Biochemist: The target is a DUF3861 domain-containing protein from Alphaproteobacteria: MRREMMPSYSIIVTPHTPDQVPFRFEVRTHDDLKEIIGKVSAKGWFDEEETKAFCVGLKLFSGVMLKHRQHSLFAEFLAPFGAFMKTLKTWS

The starting minibinder is: SISGEIITAVFVAILEVPPDEENIIEDDSIIDQLVDVMKKVEKIANKAEAEGHAHEHDLEEVKKLADEGKSLAKYMSPEQLHSFIFKFFINN

Predicted structure:
Amino acid sequence: MRREMMPSYSIIVTPHTPDQVPFRFEVRTHDDLKEIIGKVSAKGWFDEEETKAFCVGLKLFSGVMLKHRQHSLFAEFLAPFGAFMKTLKTWS
Amino acid sequence: SISGEIITAVFVAILEVPPDEENIIEDDSIIDQLVDVMKKVEKIANKAEAEGHAHEHDLEEVKKLADEGKSLAKYMSPEQLHSFIFKFFINN
Repeated sequence: MRREMMPSYSIIVTPHTPDQVPFRFEVRTHDDLKEIIGKVSAKGWFDEEETKAFCVGLKLFSGVMLKHRQHSLFAEFLAPFGAFMKTLKTWS
Repeated sequence: SISGEIITAVFVAILEVPPDEENIIEDDSIIDQLVDVMKKVEKIANKAEAEGHAHEHDLEEVKKLADEGKSLAKYMSPEQLHSFIFKFFINN
């Protein structure tokens, strides 16, 4: 059984809608999210808020996808995902 | 593109490897080892792109690198694979 890691980040979603309450979840990662945001920000594709949303979204989605990469939900998606990540790497 | 096809094929092959969950290597240097494998694949892929085709000798080397990457991935956790992806595609 793998050693359980402490959470690296708490993600908190705080609605600005009256009568809605915050919710949160924990993320375990080896990565520094600020470093990732900085790298993507330097490419100049998105504004500051879009860059944060893109990086956090990509990180969270791909983490769940990789944990379950054997599931049929992702069976045909791994190749397009790889192509997408390659495009990210080389796009200037 | 030629380079995109080579990189994506190796990447997908690595991700498709079922982990040996009882024998995960906890030392995170394995992440950097897999990044190094992909950097070597990238060098060959870029050469093939520049030449407009891949030489048989270079494709044999890519196959050896893919096998090396698969043998590393066999002993990696989902969290380590996730970090590898961001290190190779975003931080490099």

Structural biologist: All the structures and binding effects here are computed rather than measured.

Biochemist: Binder Leu81, in helix 4, grazes target Leu66 and Arg69. Could changing leucine 81 to phenylalanine cost the binder some grip?

Structural biologist: Yes, the predicted grip loosens. The ring rests against target Leu66, but binder Val17 loses its backbone hydrogen bond to target Arg69, and binder Thr8 shifts from target Ala79 to Ala83. The extra bulk may displace helix 1. The starting design remains the parent.

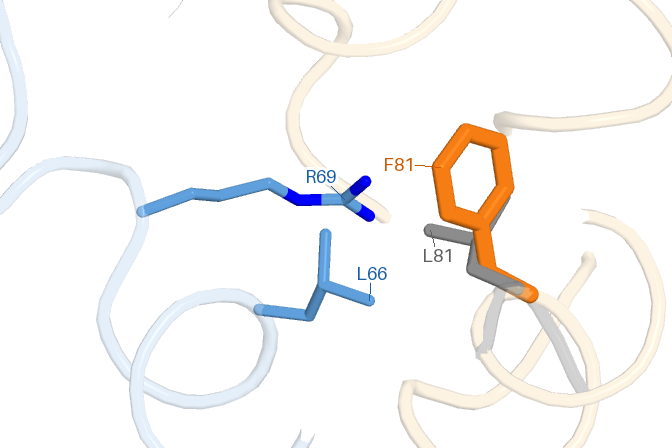
Leucine 81 to phenylalanine, with the old side chain gray, the new one orange, and target Leu66 and Arg69 blue. Each close-up shows one of several predicted models, with close polar atoms joined by dashes; the discussion ignores those that don't recur across predictions.

Biochemist: Binder Asn91, ending helix 4, brushes target Glu35, Ile36 and Lys39. Should the asparagine 91 to leucine variant bind worse than the parent?

Structural biologist: No, it is predicted to bind better, and it becomes the parent. Leucine settles against target Glu35 and Ile36, while binder Ile85 gains contact with target Phe81. A nonpolar side chain probably suits the isoleucine and the glutamate's carbon stem better than an amide does.

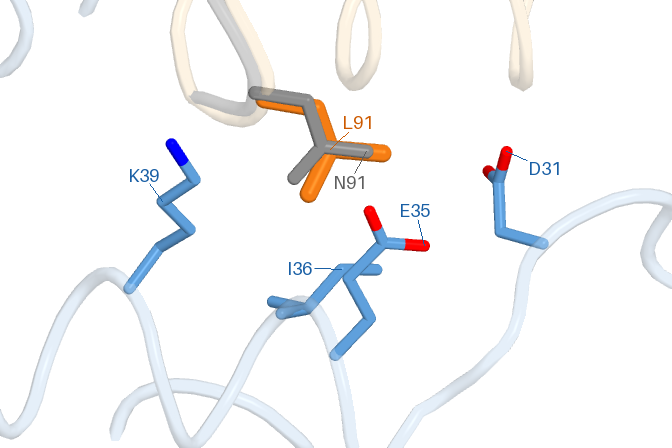
Asparagine 91 to leucine, with target Asp31, Glu35, Ile36 and Lys39.

Biochemist: Binder Glu16, in helix 1, just reaches target Gln70. Suppose we change glutamate 16 to arginine. Would the binder be poorer?

Structural biologist: No, it is predicted to be about as good, so glutamate stays. Arginine only skims target Gln70, Ala75 and Leu78, none of them charged, which may be why reversing the charge matters little.

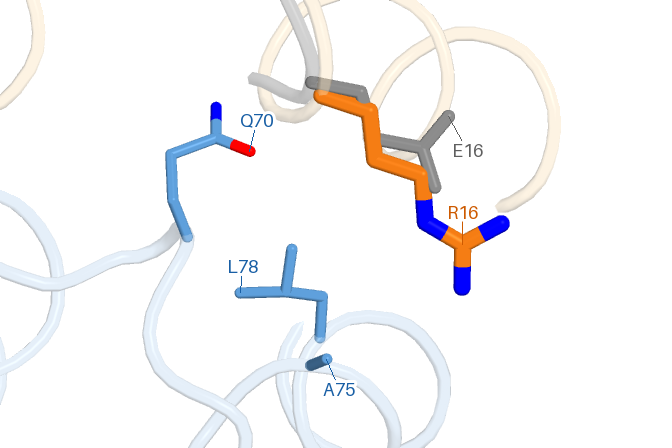
Glutamate 16 to arginine, with target Gln70, Ala75 and Leu78.

Biochemist: Binder Phe11, in helix 1, lies against target Phe81 and Gly82. Does phenylalanine 11 to asparagine make the binder stickier?

Structural biologist: No, less sticky in the prediction, so we drop it. Asparagine hardly reaches target Gly82, and binder Val12 and Leu15 both lose target Leu78. Contacts gained elsewhere apparently fail to offset the disturbance to this nonpolar patch.

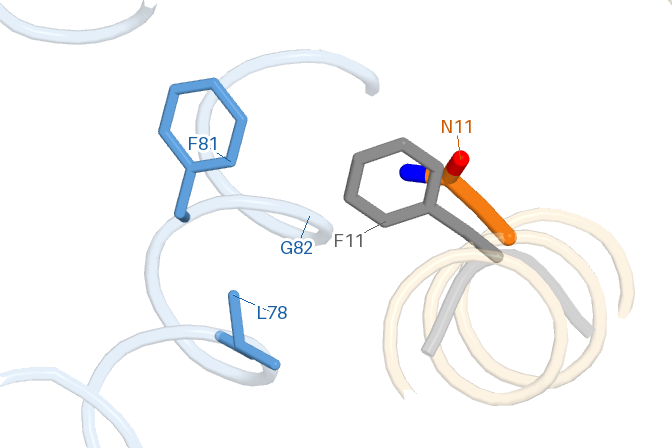
Phenylalanine 11 to asparagine, with target Leu78, Phe81 and Gly82.

Biochemist: Binder Val17, in a loop, makes a backbone hydrogen bond to target Arg69. Could valine 17 to tryptophan loosen the grip?

Structural biologist: No, the modelled grip stays much as before, and we keep valine. The bond survives, presumably because it uses the main chain. Binder Glu16 and Pro18 gain contacts with target Gln70, without evident benefit.

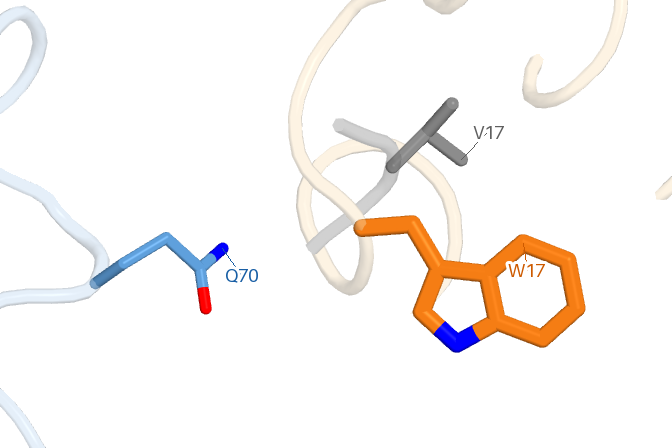
Valine 17 to tryptophan, with target Gln70.

Biochemist: Back to the binder ring on target Phe81 and Gly82: should the phenylalanine 11 to histidine variant bind worse than the parent?

Structural biologist: Yes, it is expected to bind worse, so it is set aside. Histidine only grazes those two residues. Although aromatic, its smaller, more polar ring seems a poor match for this surface.

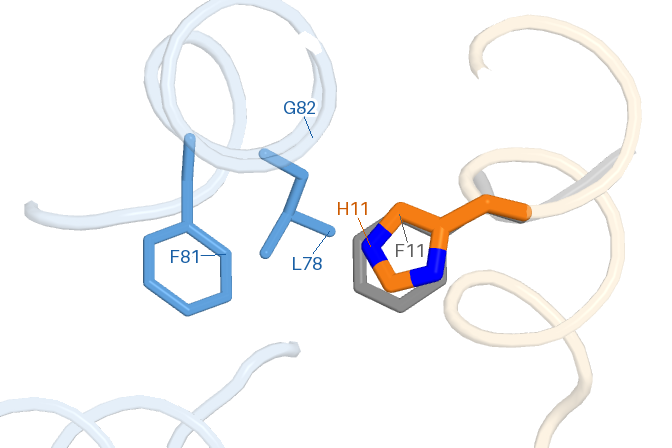
Phenylalanine 11 to histidine, with target Leu78, Phe81 and Gly82.

Biochemist: Binder His82, in helix 4, presses against target Lys59, Ser62, Gly63 and Leu66, hydrogen bonding to Ser62 and the backbones of Lys59 and Gly63. Would histidine 82 to asparagine give a poorer binder?

Structural biologist: No, a better one by prediction, and it joins Leu91 in the new parent. Asparagine keeps the bonds to target Lys59 and Ser62 and the packing against Ser62 and Leu66, but releases Gly63. Binder Pro78 gains target Leu66, while binder Ile90 loses target Ile36. The compact amide may satisfy this polar spot with less crowding.

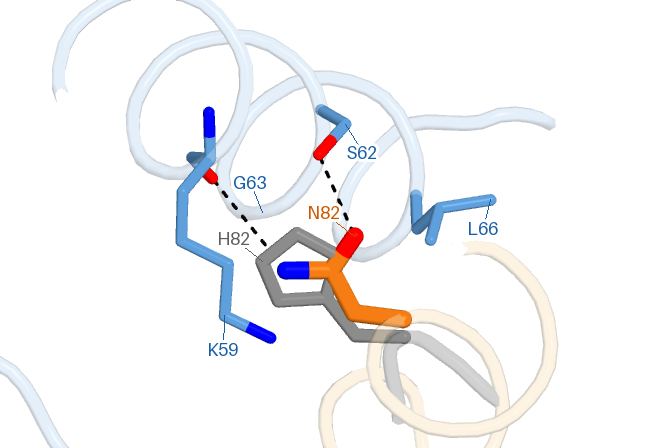
Histidine 82 to asparagine, with target Lys59, Ser62, Gly63 and Leu66.

Biochemist: Binder Glu26, in a loop, lightly touches target Met1, Arg2 and Arg3. Does glutamate 26 to arginine make the binder stickier?

Structural biologist: No, it is computed to be about equally sticky, and the parent stands. Arginine brushes only target Arg3, probably too loosely for the like charges to matter.

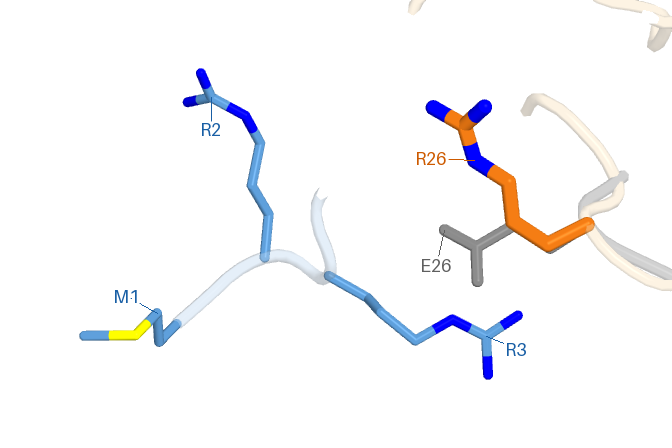
Glutamate 26 to arginine, with target Met1, Arg2 and Arg3.

Biochemist: Could valine 17 to threonine cost some grip, given that binder residue's backbone bond to target Arg69?

Structural biologist: No, the predicted grip is about the same, so valine remains. The bond gives way to a faint contact, and binder Thr8 loses target Gly82. That bond seems dispensable in this parent.

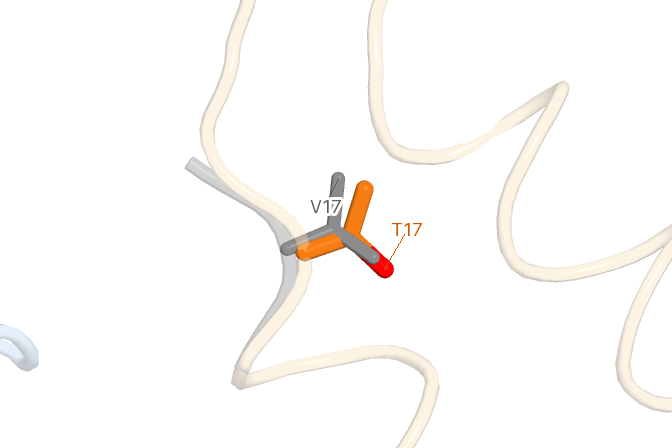
Valine 17 to threonine, with no target residue near enough to draw.

Biochemist: Binder Glu22, in a loop, has no lasting target contact. Should the glutamate 22 to leucine variant bind worse?

Structural biologist: No, predicted binding roughly matches the parent, which we keep. Leucine finds no steady partner either, the likely reason. Elsewhere, binder Asn92 gains a backbone hydrogen bond to target Lys89.

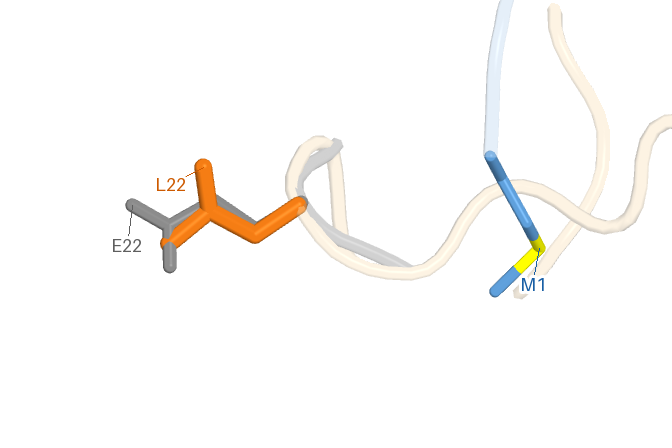
Glutamate 22 to leucine, with target Met1.

Biochemist: Binder Ser3, early in helix 1, skims target Lys86. Suppose we change serine 3 to alanine. Would binding suffer?

Structural biologist: No, it is modelled as about equally good, and serine stays. Alanine makes no stable target contact, suggesting that the hydroxyl contributes little.

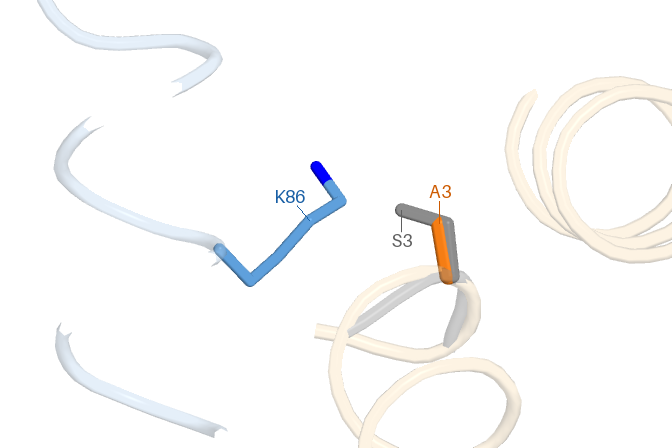
Serine 3 to alanine, with target Lys86.

Biochemist: Does phenylalanine 11 to threonine, replacing the ring against target Phe81 and Gly82, make the binder stickier?

Structural biologist: No, about equally sticky by prediction, so phenylalanine stays. Threonine has no persistent target contact. Binder Thr8 shifts from target Ala79 to Ala83, binder Ile85 shifts from target Leu66 to Met85, and binder Pro78 also loses Leu66. The ring therefore seems not to be essential. The contacts don't explain why threonine is tolerated when asparagine and histidine are not, though this parent differs in carrying Asn82.

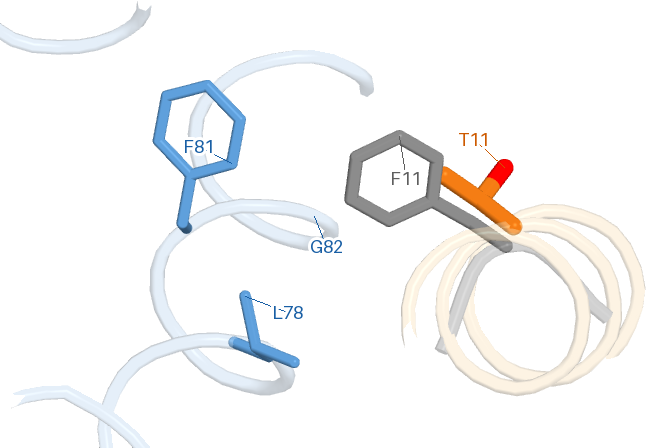
Phenylalanine 11 to threonine, with target Leu78, Phe81 and Gly82.

Biochemist: Could serine 3 to asparagine, where the binder grazes target Lys86, weaken the grip?

Structural biologist: No, the computed grip holds steady, and the parent is unchanged. Asparagine also just brushes that lysine, so the position looks peripheral.

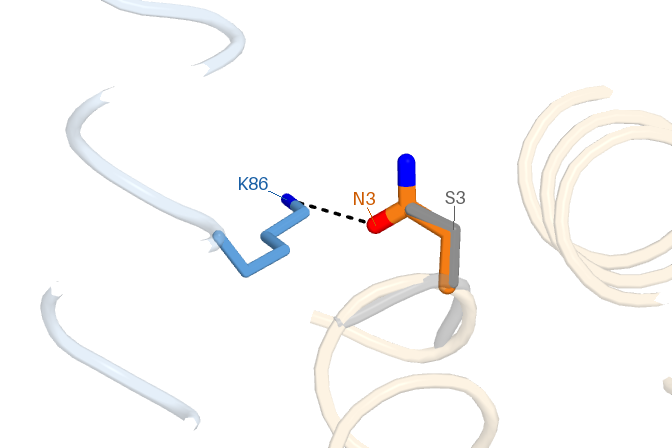
Serine 3 to asparagine, with target Lys86.

Biochemist: Binder Phe88, in helix 4, leans on target Lys89 and makes a backbone hydrogen bond to it. Should the phenylalanine 88 to tyrosine variant bind worse?

Structural biologist: No, it is expected to bind about as well, and we retain phenylalanine. Tyrosine preserves both interactions, probably because the ring and backbone are shared. Binder Glu42 loses its salt bridge to that lysine at no apparent cost.

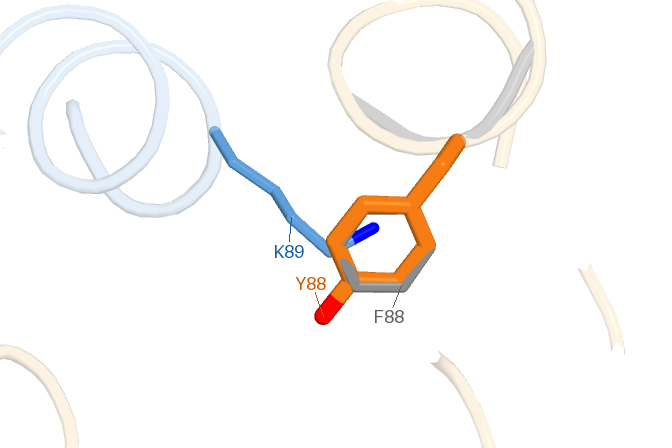
Phenylalanine 88 to tyrosine, with target Lys89.

Biochemist: Suppose we change glutamate 26 to valine, where the binder loop brushes target Met1, Arg2 and Arg3. Would the binder be poorer?

Structural biologist: No, about as good in the prediction, so glutamate stays. Valine just reaches target Arg2, and the negative charge does not seem to be missed.

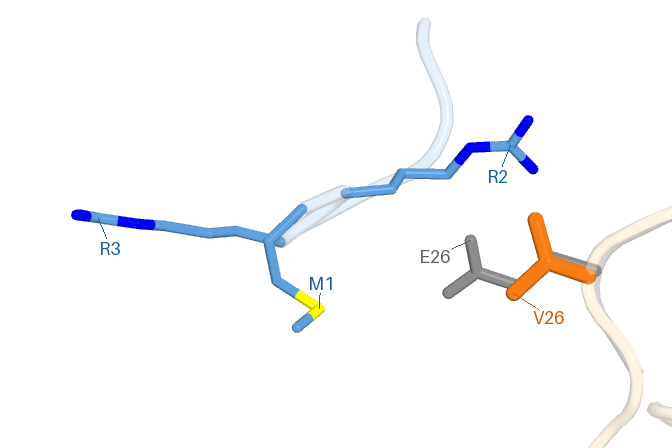
Glutamate 26 to valine, with target Met1, Arg2 and Arg3.

Biochemist: Does glutamate 26 to aspartate, shortening the acid that skims those same target residues, make the binder stickier?

Structural biologist: No, predicted stickiness is about equal, and the parent stands. Aspartate makes no lasting target contact. With acidic, basic and nonpolar replacements all faring alike, this position probably adds little.

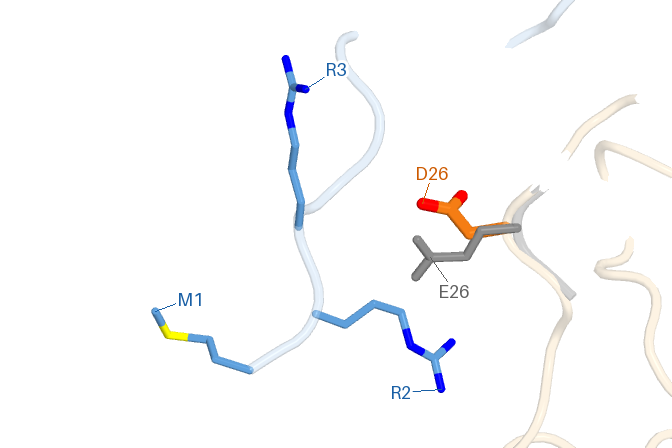
Glutamate 26 to aspartate, with target Met1, Arg2 and Arg3.

Biochemist: Which design comes out best?

Structural biologist: The one carrying asparagine 91 to leucine and histidine 82 to asparagine. It is predicted to bind far better than the start, and its interface is modelled with confidence. Its sequence is: SISGEIITAVFVAILEVPPDEENIIEDDSIIDQLVDVMKKVEKIANKAEAEGHAHEHDLEEVKKLADEGKSLAKYMSPEQLNSFIFKFFILN

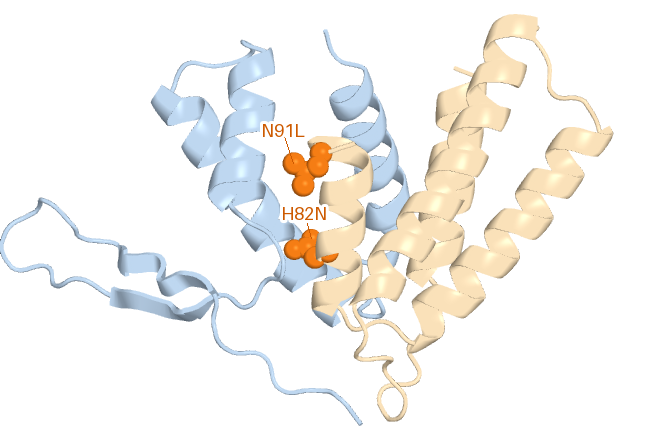
The final complex, with the target pale blue, the binder pale orange and the replaced side chains as orange spheres.

Biochemist: So what does this target want from a binder?

Structural biologist: The predictions favor a largely nonpolar face on helices 1 and 4. In helix 4, binder Ile85, Phe86, Phe89 and Ile90 cover target Ile36, Leu58, Leu66, Phe81, Met85 and Leu88. In helix 1, binder Phe11, Val12 and Leu15 cover the patch around target Leu78 and Phe81. Polar contacts accompany these: binder Asp28, Glu79 and Ser83 hydrogen bond to the target loop from Thr29 to Asp31. Most of these positions are never varied, so their roles rest on the modelled structure alone.

The clearest preferences are leucine at binder position 91, extending the nonpolar face toward target Ile36, and a compact amide at 82, bonding to target Ser62 and the Lys59 backbone. Either phenylalanine or tyrosine serves at 88, against target Lys89. Replacements at binder positions 3, 16, 17, 22 and 26 make little predicted difference. The predictions argue against phenylalanine at binder position 81 and against asparagine or histidine at 11.